Student: What is the target?

Tutor: An Amphi-Trp domain-containing protein from Thermodesulfobacteriota, possibly just one domain of it. The site spans part of a helix, strands and loops.

Student: The target sequence is: MGREKLLFKSEEKKNSAEIVAFLRNIADKIEQDGSMTLLQGEDRVVLDFPSSMTMEIKVEDEEKRRKGTKRTFEIELEWYPDSDYKQRSVVIE

The starting binder, a nanobody numbered sequentially, is: EVQLVESGGGLVQTGDSLRLSCAASGSTSGITSSAWFRQAPGKQRELVARVNNDGYIIYADFAKVRFTISRDTAKQTVYLQMSSLRPEDTAVYYCAVNANLRRYWGQGTQVTVSS

Predicted starting complex, target first:
Amino acid sequence: MGREKLLFKSEEKKNSAEIVAFLRNIADKIEQDGSMTLLQGEDRVVLDFPSSMTMEIKVEDEEKRRKGTKRTFEIELEWYPDSDYKQRSVVIE
Amino acid sequence: EVQLVESGGGLVQTGDSLRLSCAASGSTSGITSSAWFRQAPGKQRELVARVNNDGYIIYADFAKVRFTISRDTAKQTVYLQMSSLRPEDTAVYYCAVNANLRRYWGQGTQVTVSS
Repeated sequence: MGREKLLFKSEEKKNSAEIVAFLRNIADKIEQDGSMTLLQGEDRVVLDFPSSMTMEIKVEDEEKRRKGTKRTFEIELEWYPDSDYKQRSVVIE
Repeated sequence: EVQLVESGGGLVQTGDSLRLSCAASGSTSGITSSAWFRQAPGKQRELVARVNNDGYIIYADFAKVRFTISRDTAKQTVYLQMSSLRPEDTAVYYCAVNANLRRYWGQGTQVTVSS
């Protein structure tokens, strides 16, 4: 059972060029800053990206009664923001 | 709420070194990264270096060789060691921390590098 606390949400129609620009901006922020600020109106969230993250990619279809098939492409990045842990390999003695 | 105090700026000559310090106080348990930014007159504020909780460090291209960011967690202090300073490094240097999905800024410390 997952209980999620919503920290930021946005839903906008964008044309293809706008989507490309947004995705490139995210990539630049990860690479050059290691951090990204999401801003919409008065909503503001600052994200710090660790050196590695879990990336999940998912494609799903959902049948809508009035509109037909809805296809979703999702890229999800996951990490633990409060960890200062450096993972060590398992050793057998 | 995090409070930041920078120190160590000043007037130096080309080729000199400086170490900037930034002491953090207040609610520091939620800090996820610490960083140095700089802003020269008439220019936008730009990242110099960032260190995340896991120790991952990102440097701006201009800083990669000459500057070193480091952190002393016992003192809640982040440092920027600047070497081989040049006139183009002249700027106000700002400490920043990201904590609890927010960014907090210090007041800045002036670094001026003369020819």

Tutor: Every structure and outcome here is computed rather than measured. Each trial modifies the incumbent, the best design so far.

Student: Take R to N at position 50 and N to Y at 53, in CDR2. R50 hydrogen-bonds to target D33's backbone and rests against target S35; N53 grazes target P81 through D84. Is binding predicted to strengthen or weaken?

Tutor: To weaken, with no reliable pose. Asparagine may not reach target D33, but either substitution could be responsible.

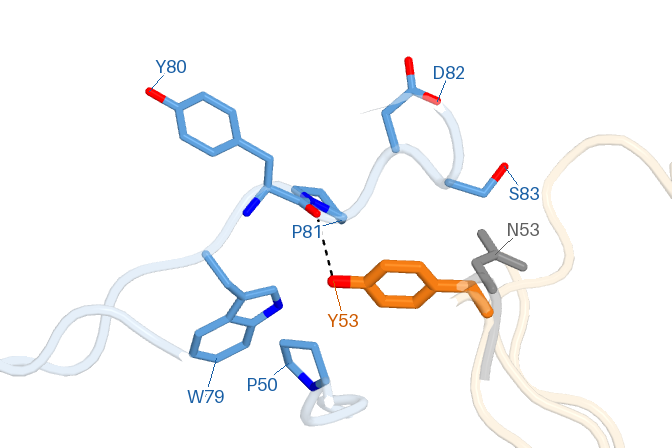
N to Y at position 53 near target P81 to S83, with old side chains gray, new ones orange and target residues blue. In every panel, a dashed line is a polar contact in that particular model; only those that persist from model to model count as bonds in the text.

Student: Next, Y to V at position 56 and R to N at 103, in CDR3. Y56 touches target S51; R103 hydrogen-bonds to target S35. Which way does predicted affinity move?

Tutor: Sharply downward, without a trustworthy pose. Both replacements are shorter and may miss their partners.

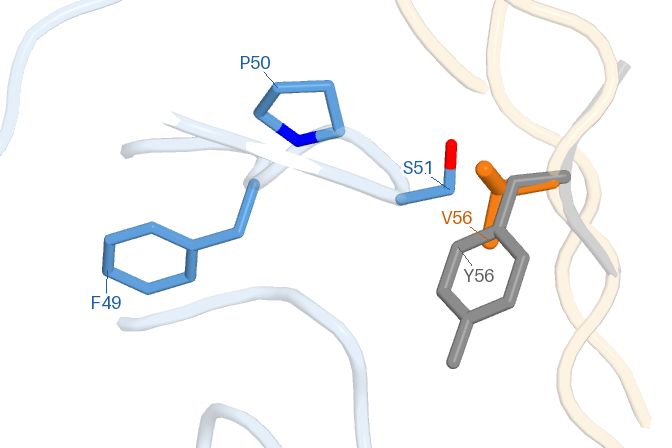
Y to V at position 56, overlaid on the incumbent's pose, beside target F49, P50 and S51.

Student: Consider S to N at position 33, in CDR1, and L to I at 101. S33 hydrogen-bonds to target D48. L101 contacts target L7 and V45, pairing backbones with target V46. In what direction, if any, would binding move?

Tutor: Far downward in the prediction, and the pose is uncertain. Asparagine may crowd target D48, or isoleucine's branching may disturb the pairing.

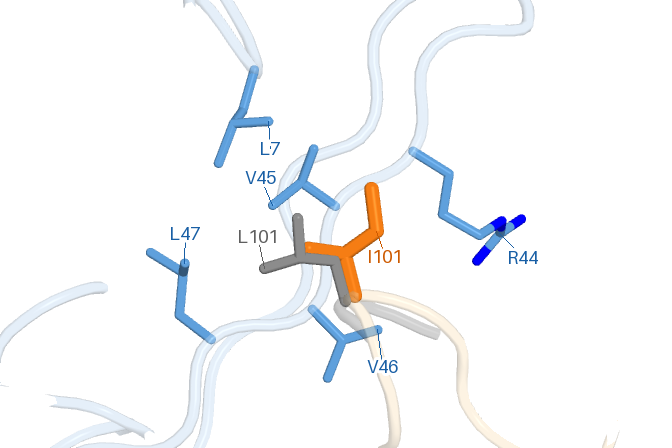
L to I at position 101, overlaid on the incumbent's pose, near target L7, V45 and V46.

Student: What about I to L at position 58 and R to M at 103? I58 leans on target D33; R103 bonds to target S35. Is predicted binding enhanced?

Tutor: No, greatly diminished, with no dependable pose. Methionine cannot replace arginine's hydrogen bond, though leucine's shape may also matter.

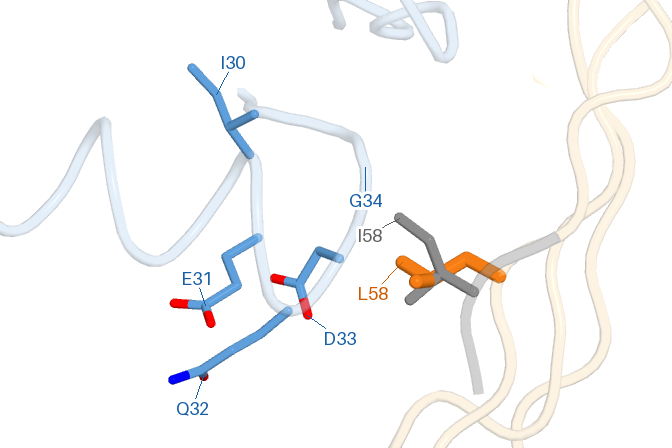
I to L at position 58 beside target Q32 and D33.

Student: Now N to R at position 53 alone, where asparagine only skims target P81 through D84. What is the expected affinity change?

Tutor: An increase, making this the incumbent. R53 forms a salt bridge with target D84, hydrogen-bonds to target D82's backbone and lies against target D82 and S83. Binder R102 also gains a bond to target R44's backbone. A long, positive side chain likely suits this acidic loop.

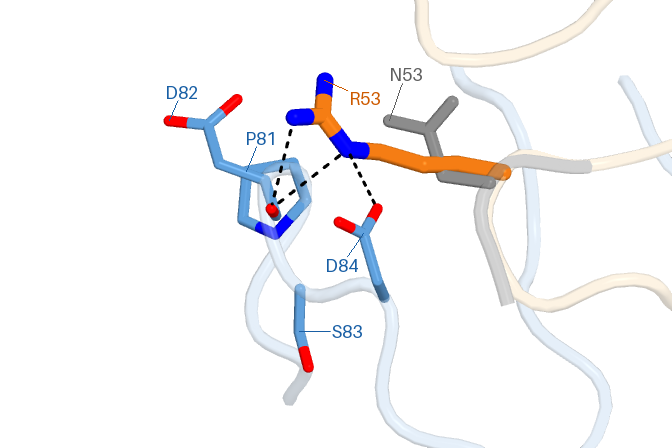
N to R at position 53 beside target P81 to D84.

Student: Take R to N at position 50 with R to W at 103. R50 holds target D33 and S35; R103 now just brushes target S35 and V46. Any predicted binding penalty?

Tutor: Yes, a large one, and no pose is convincing. Removing two positive charges near an acidic surface may hurt, as may tryptophan's bulk.

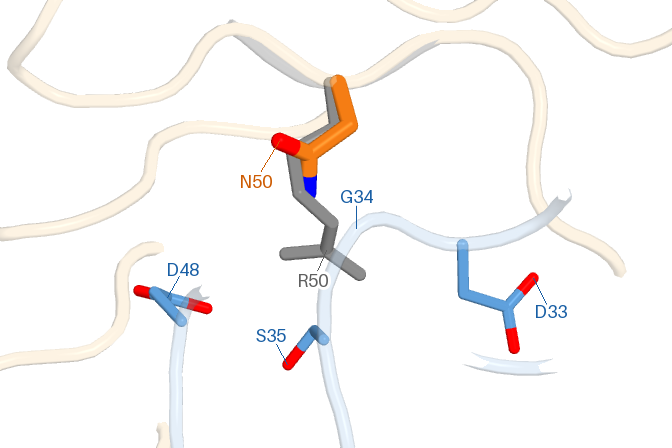
R to N at position 50, overlaid on the incumbent's pose, near target D33, S35 and D48.

Student: Next, D to M at position 54 and Y to R at 56. D54 touches target P50 and hydrogen-bonds to target S51, which Y56 also touches. Is binding predicted to strengthen or weaken?

Tutor: To strengthen, and both substitutions carry forward. M54 nestles against target P50 and W79. R56 hydrogen-bonds to the backbones of target I30 and F49 while contacting target P50 and S51. Binder R53 gains backbone pairing with target Y85, though a few contacts elsewhere lapse. Methionine plausibly suits the nonpolar rings, and arginine can reach backbone carbonyls, but their shares are unresolved.

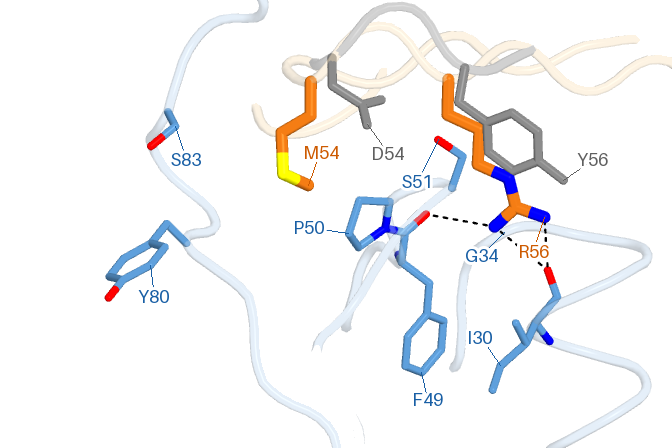
D to M at position 54 and Y to R at 56 near target I30, F49, P50 and S51.

Student: Then N to Q at position 52, where N52 hydrogen-bonds to target F49's backbone. Which way does predicted affinity move?

Tutor: Nowhere much, so the incumbent stays. Q52 keeps that bond and adds one to target G34's backbone, while binder R56 reaches target E31's. Either amide seems adequate; extra bonds need not bring a gain.

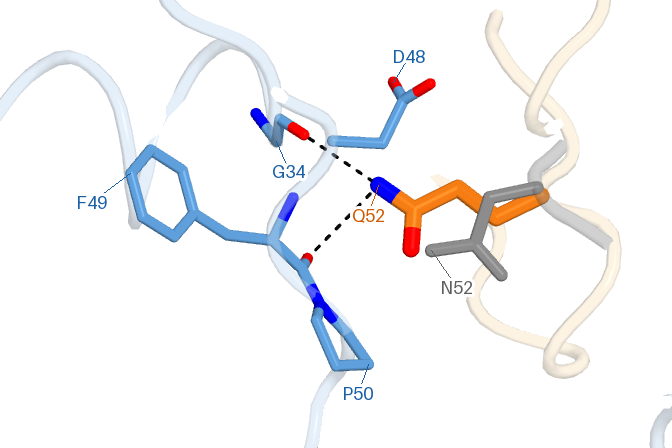
N to Q at position 52 near target G34 and F49.

Student: And I to T at position 58, where I58 rests on target D33? In what direction, if any, would binding move?

Tutor: It is predicted to stay put, so I58 remains. T58 touches target Q32 and D33, and binder M54 adds contacts. Binder R56 trades its bond to target F49 for one to E31 and leaves target S51. This polar edge apparently accepts either branched side chain.

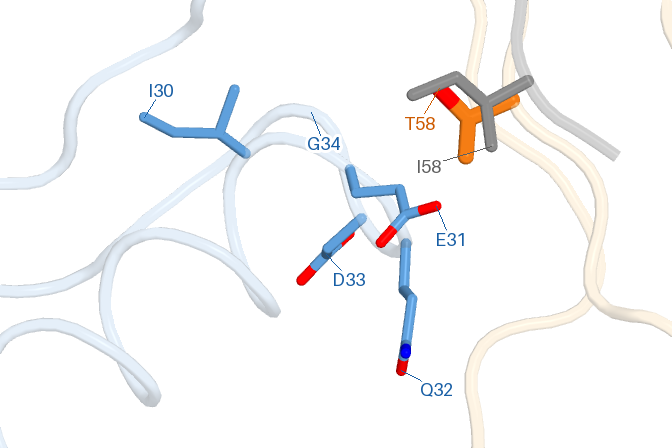
I to T at position 58 beside target Q32 and D33.

Student: Consider L to F at position 101. L101 meets target L7 and V45 and pairs with target V46. Is predicted binding enhanced?

Tutor: No, essentially unaltered, and leucine stays. F101 preserves all those contacts, with small shifts elsewhere. The hydrophobic patch seems to accommodate a ring without rewarding it.

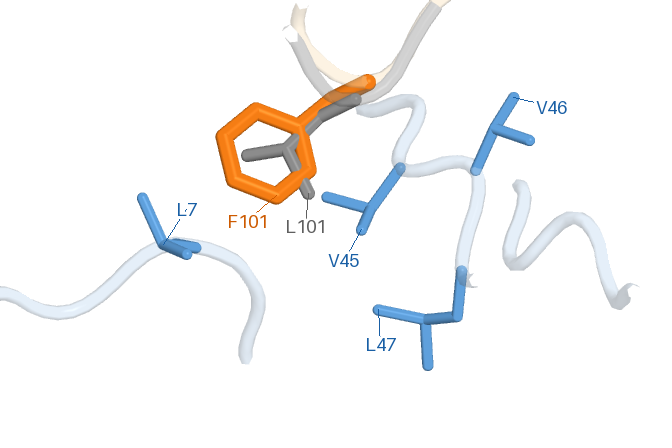
L to F at position 101 near target L7, V45 and V46.

Student: Take R to G at position 53 and R to L at 56. R53 engages target D82, D84 and Y85; R56 engages target I30 and F49 through S51. What is the expected affinity change?

Tutor: A large decrease. G53 makes no lasting contact, and L56 retains only target S51. Losing both arginines' polar interactions probably explains it.

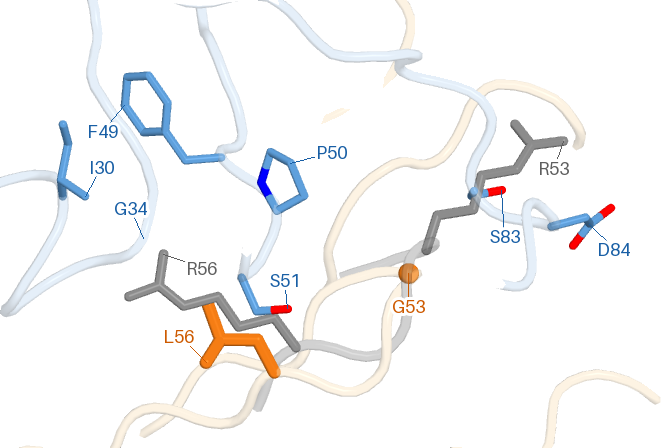
R to G at position 53 and R to L at 56 near target I30, F49, S51 and D84.

Student: What about R to S at position 56 alone? R56 bonds to the backbones of target I30 and F49. Any predicted penalty?

Tutor: Yes, a heavy one, with no credible pose. This isolates position 56: serine can hydrogen-bond but is probably too short to span the gap.

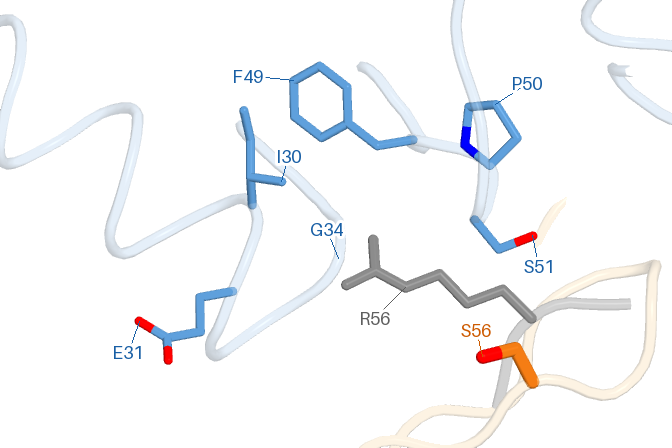
R to S at position 56 near target I30, F49 and S51.

Student: Next, S to R at position 33 and R to K at 53. S33 bonds to target D48; R53 holds target D82, D84 and Y85. Is binding predicted to strengthen or weaken?

Tutor: To weaken greatly, leaving the pose in doubt. Arginine may not fit at 33, or lysine, though still positive, may not reproduce arginine's bonding at 53.

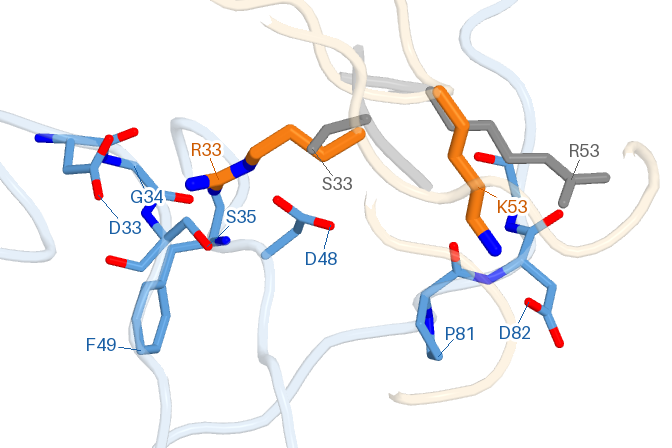
S to R at position 33 and R to K at 53, overlaid on the incumbent's pose, near target D48 and D82.

Student: Now R to K at position 102, where R102 hardly reaches target V46. Which way does predicted affinity move?

Tutor: It holds about level, and arginine stays. K102 is equally peripheral, which likely explains the tolerance.

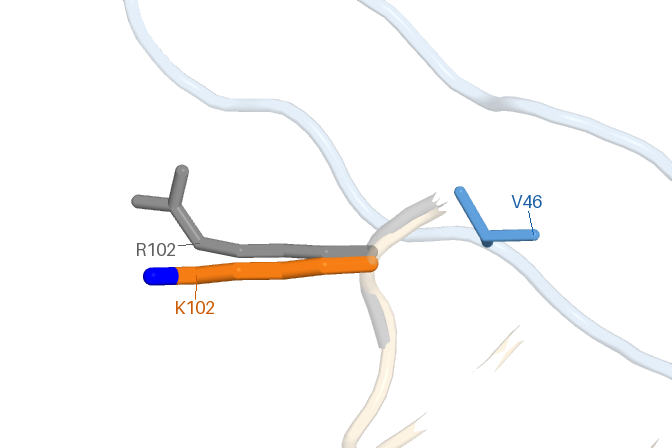
R to K at position 102 near target V46.

Student: Consider T to K at position 32 and M to L at 54. T32 hydrogen-bonds to target D48; M54 lies against target P50 and W79. In what direction, if any, would binding move?

Tutor: Downward, as modelled. K32 touches target D48 and P81 and forms a salt bridge with target D82, but loses the hydrogen bond. L54 has no stable contact, and binder N52, R53 and R56 each lose an interaction. The salt bridge apparently cannot offset this loosening.

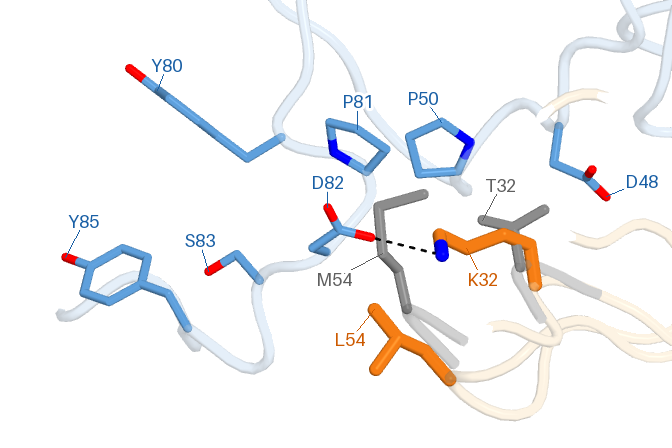
T to K at position 32 and M to L at 54 near target D48, P50 and D82.

Student: Then T to S at position 32 and S to T at 34. T32 touches and bonds to target D48; S34 has no persistent target contact. Is predicted binding enhanced?

Tutor: Yes, and this becomes the incumbent. S32 keeps those contacts, and T34 remains off the interface. Binder S33 regains a backbone bond to target D48, and binder M54 adds target D48 and F49. CDR1 may settle better, but neither substitution can be credited alone.

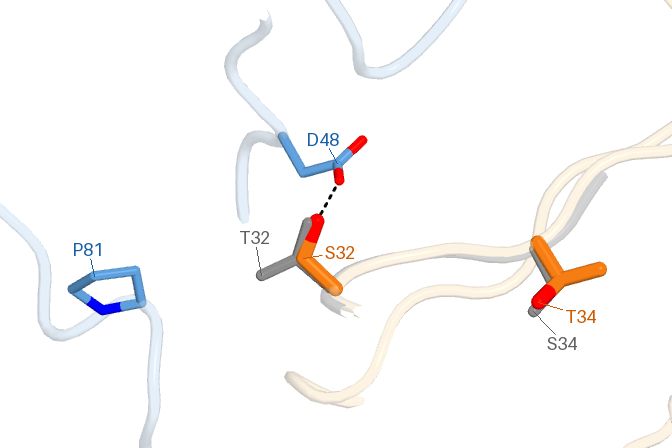
T to S at position 32 and S to T at 34 near target D48 and P81.

Student: Take G to M at position 55 and R to L at 103. G55 grazes target Y85; R103 hydrogen-bonds to target S35. What is the expected affinity change?

Tutor: A decrease. M55 only skims target D84, and L103 only skims target V46. The lost hydrogen bond may matter, as may glycine's flexibility.

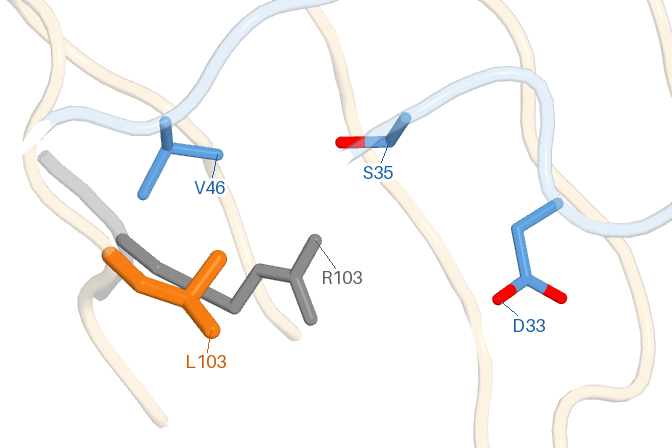
R to L at position 103 near target S35 and V46.

Student: And S to G at position 32, where S32 touches and hydrogen-bonds to target D48? Any predicted penalty?

Tutor: Yes. G32 scarcely meets target D48; binder R53 loses a salt bridge with target D82, and binder M54 loses target F49. The hydroxyl, shared by serine and threonine, likely anchors the loop.

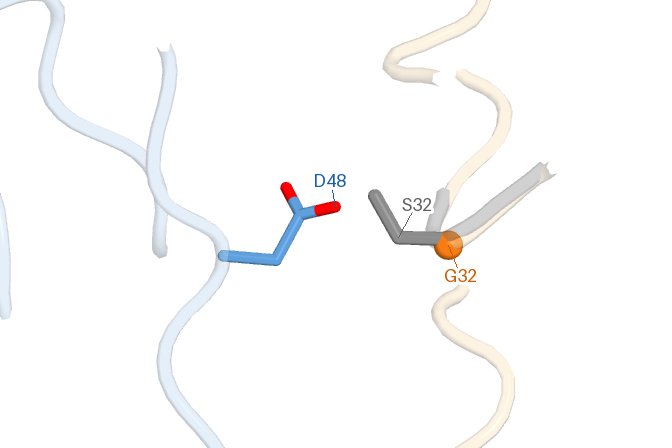
S to G at position 32 beside target D48.

Student: Which design is best overall?

Tutor: The one carrying S32, T34, R53, M54 and R56. It is predicted to bind far better than the start, with moderate confidence in its interface.

Its sequence is: EVQLVESGGGLVQTGDSLRLSCAASGSTSGISSTAWFRQAPGKQRELVARVNRMGRIIYADFAKVRFTISRDTAKQTVYLQMSSLRPEDTAVYYCAVNANLRRYWGQGTQVTVSS

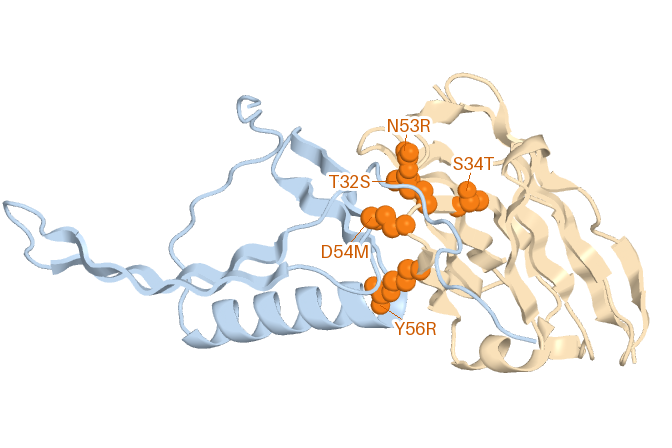
The final complex, target pale blue and binder pale orange, with side chains that differ from the start as orange spheres.

Student: What does this target want from a binder?

Tutor: The predictions favor arginine at binder position 53 for the target's acidic D82 and D84, and arginine at 56 to reach backbone near the target's helix. They favor small hydroxyl side chains at 32 and 33 for target D48, and methionine at 54 against target P50 and W79. Leucine or phenylalanine serves at 101 against target L7 and V45, either amide at 52, and isoleucine or threonine at 58.

Binder N98, never varied, bonds to target S35 and D48. Binder R50 and R103, near target D33 and S35, look worth keeping, though they change only in paired substitutions. The predictions most clearly disfavor serine at 56 and glycine at 32; on paired evidence, they also discourage enlarging 33 or putting leucine at 54.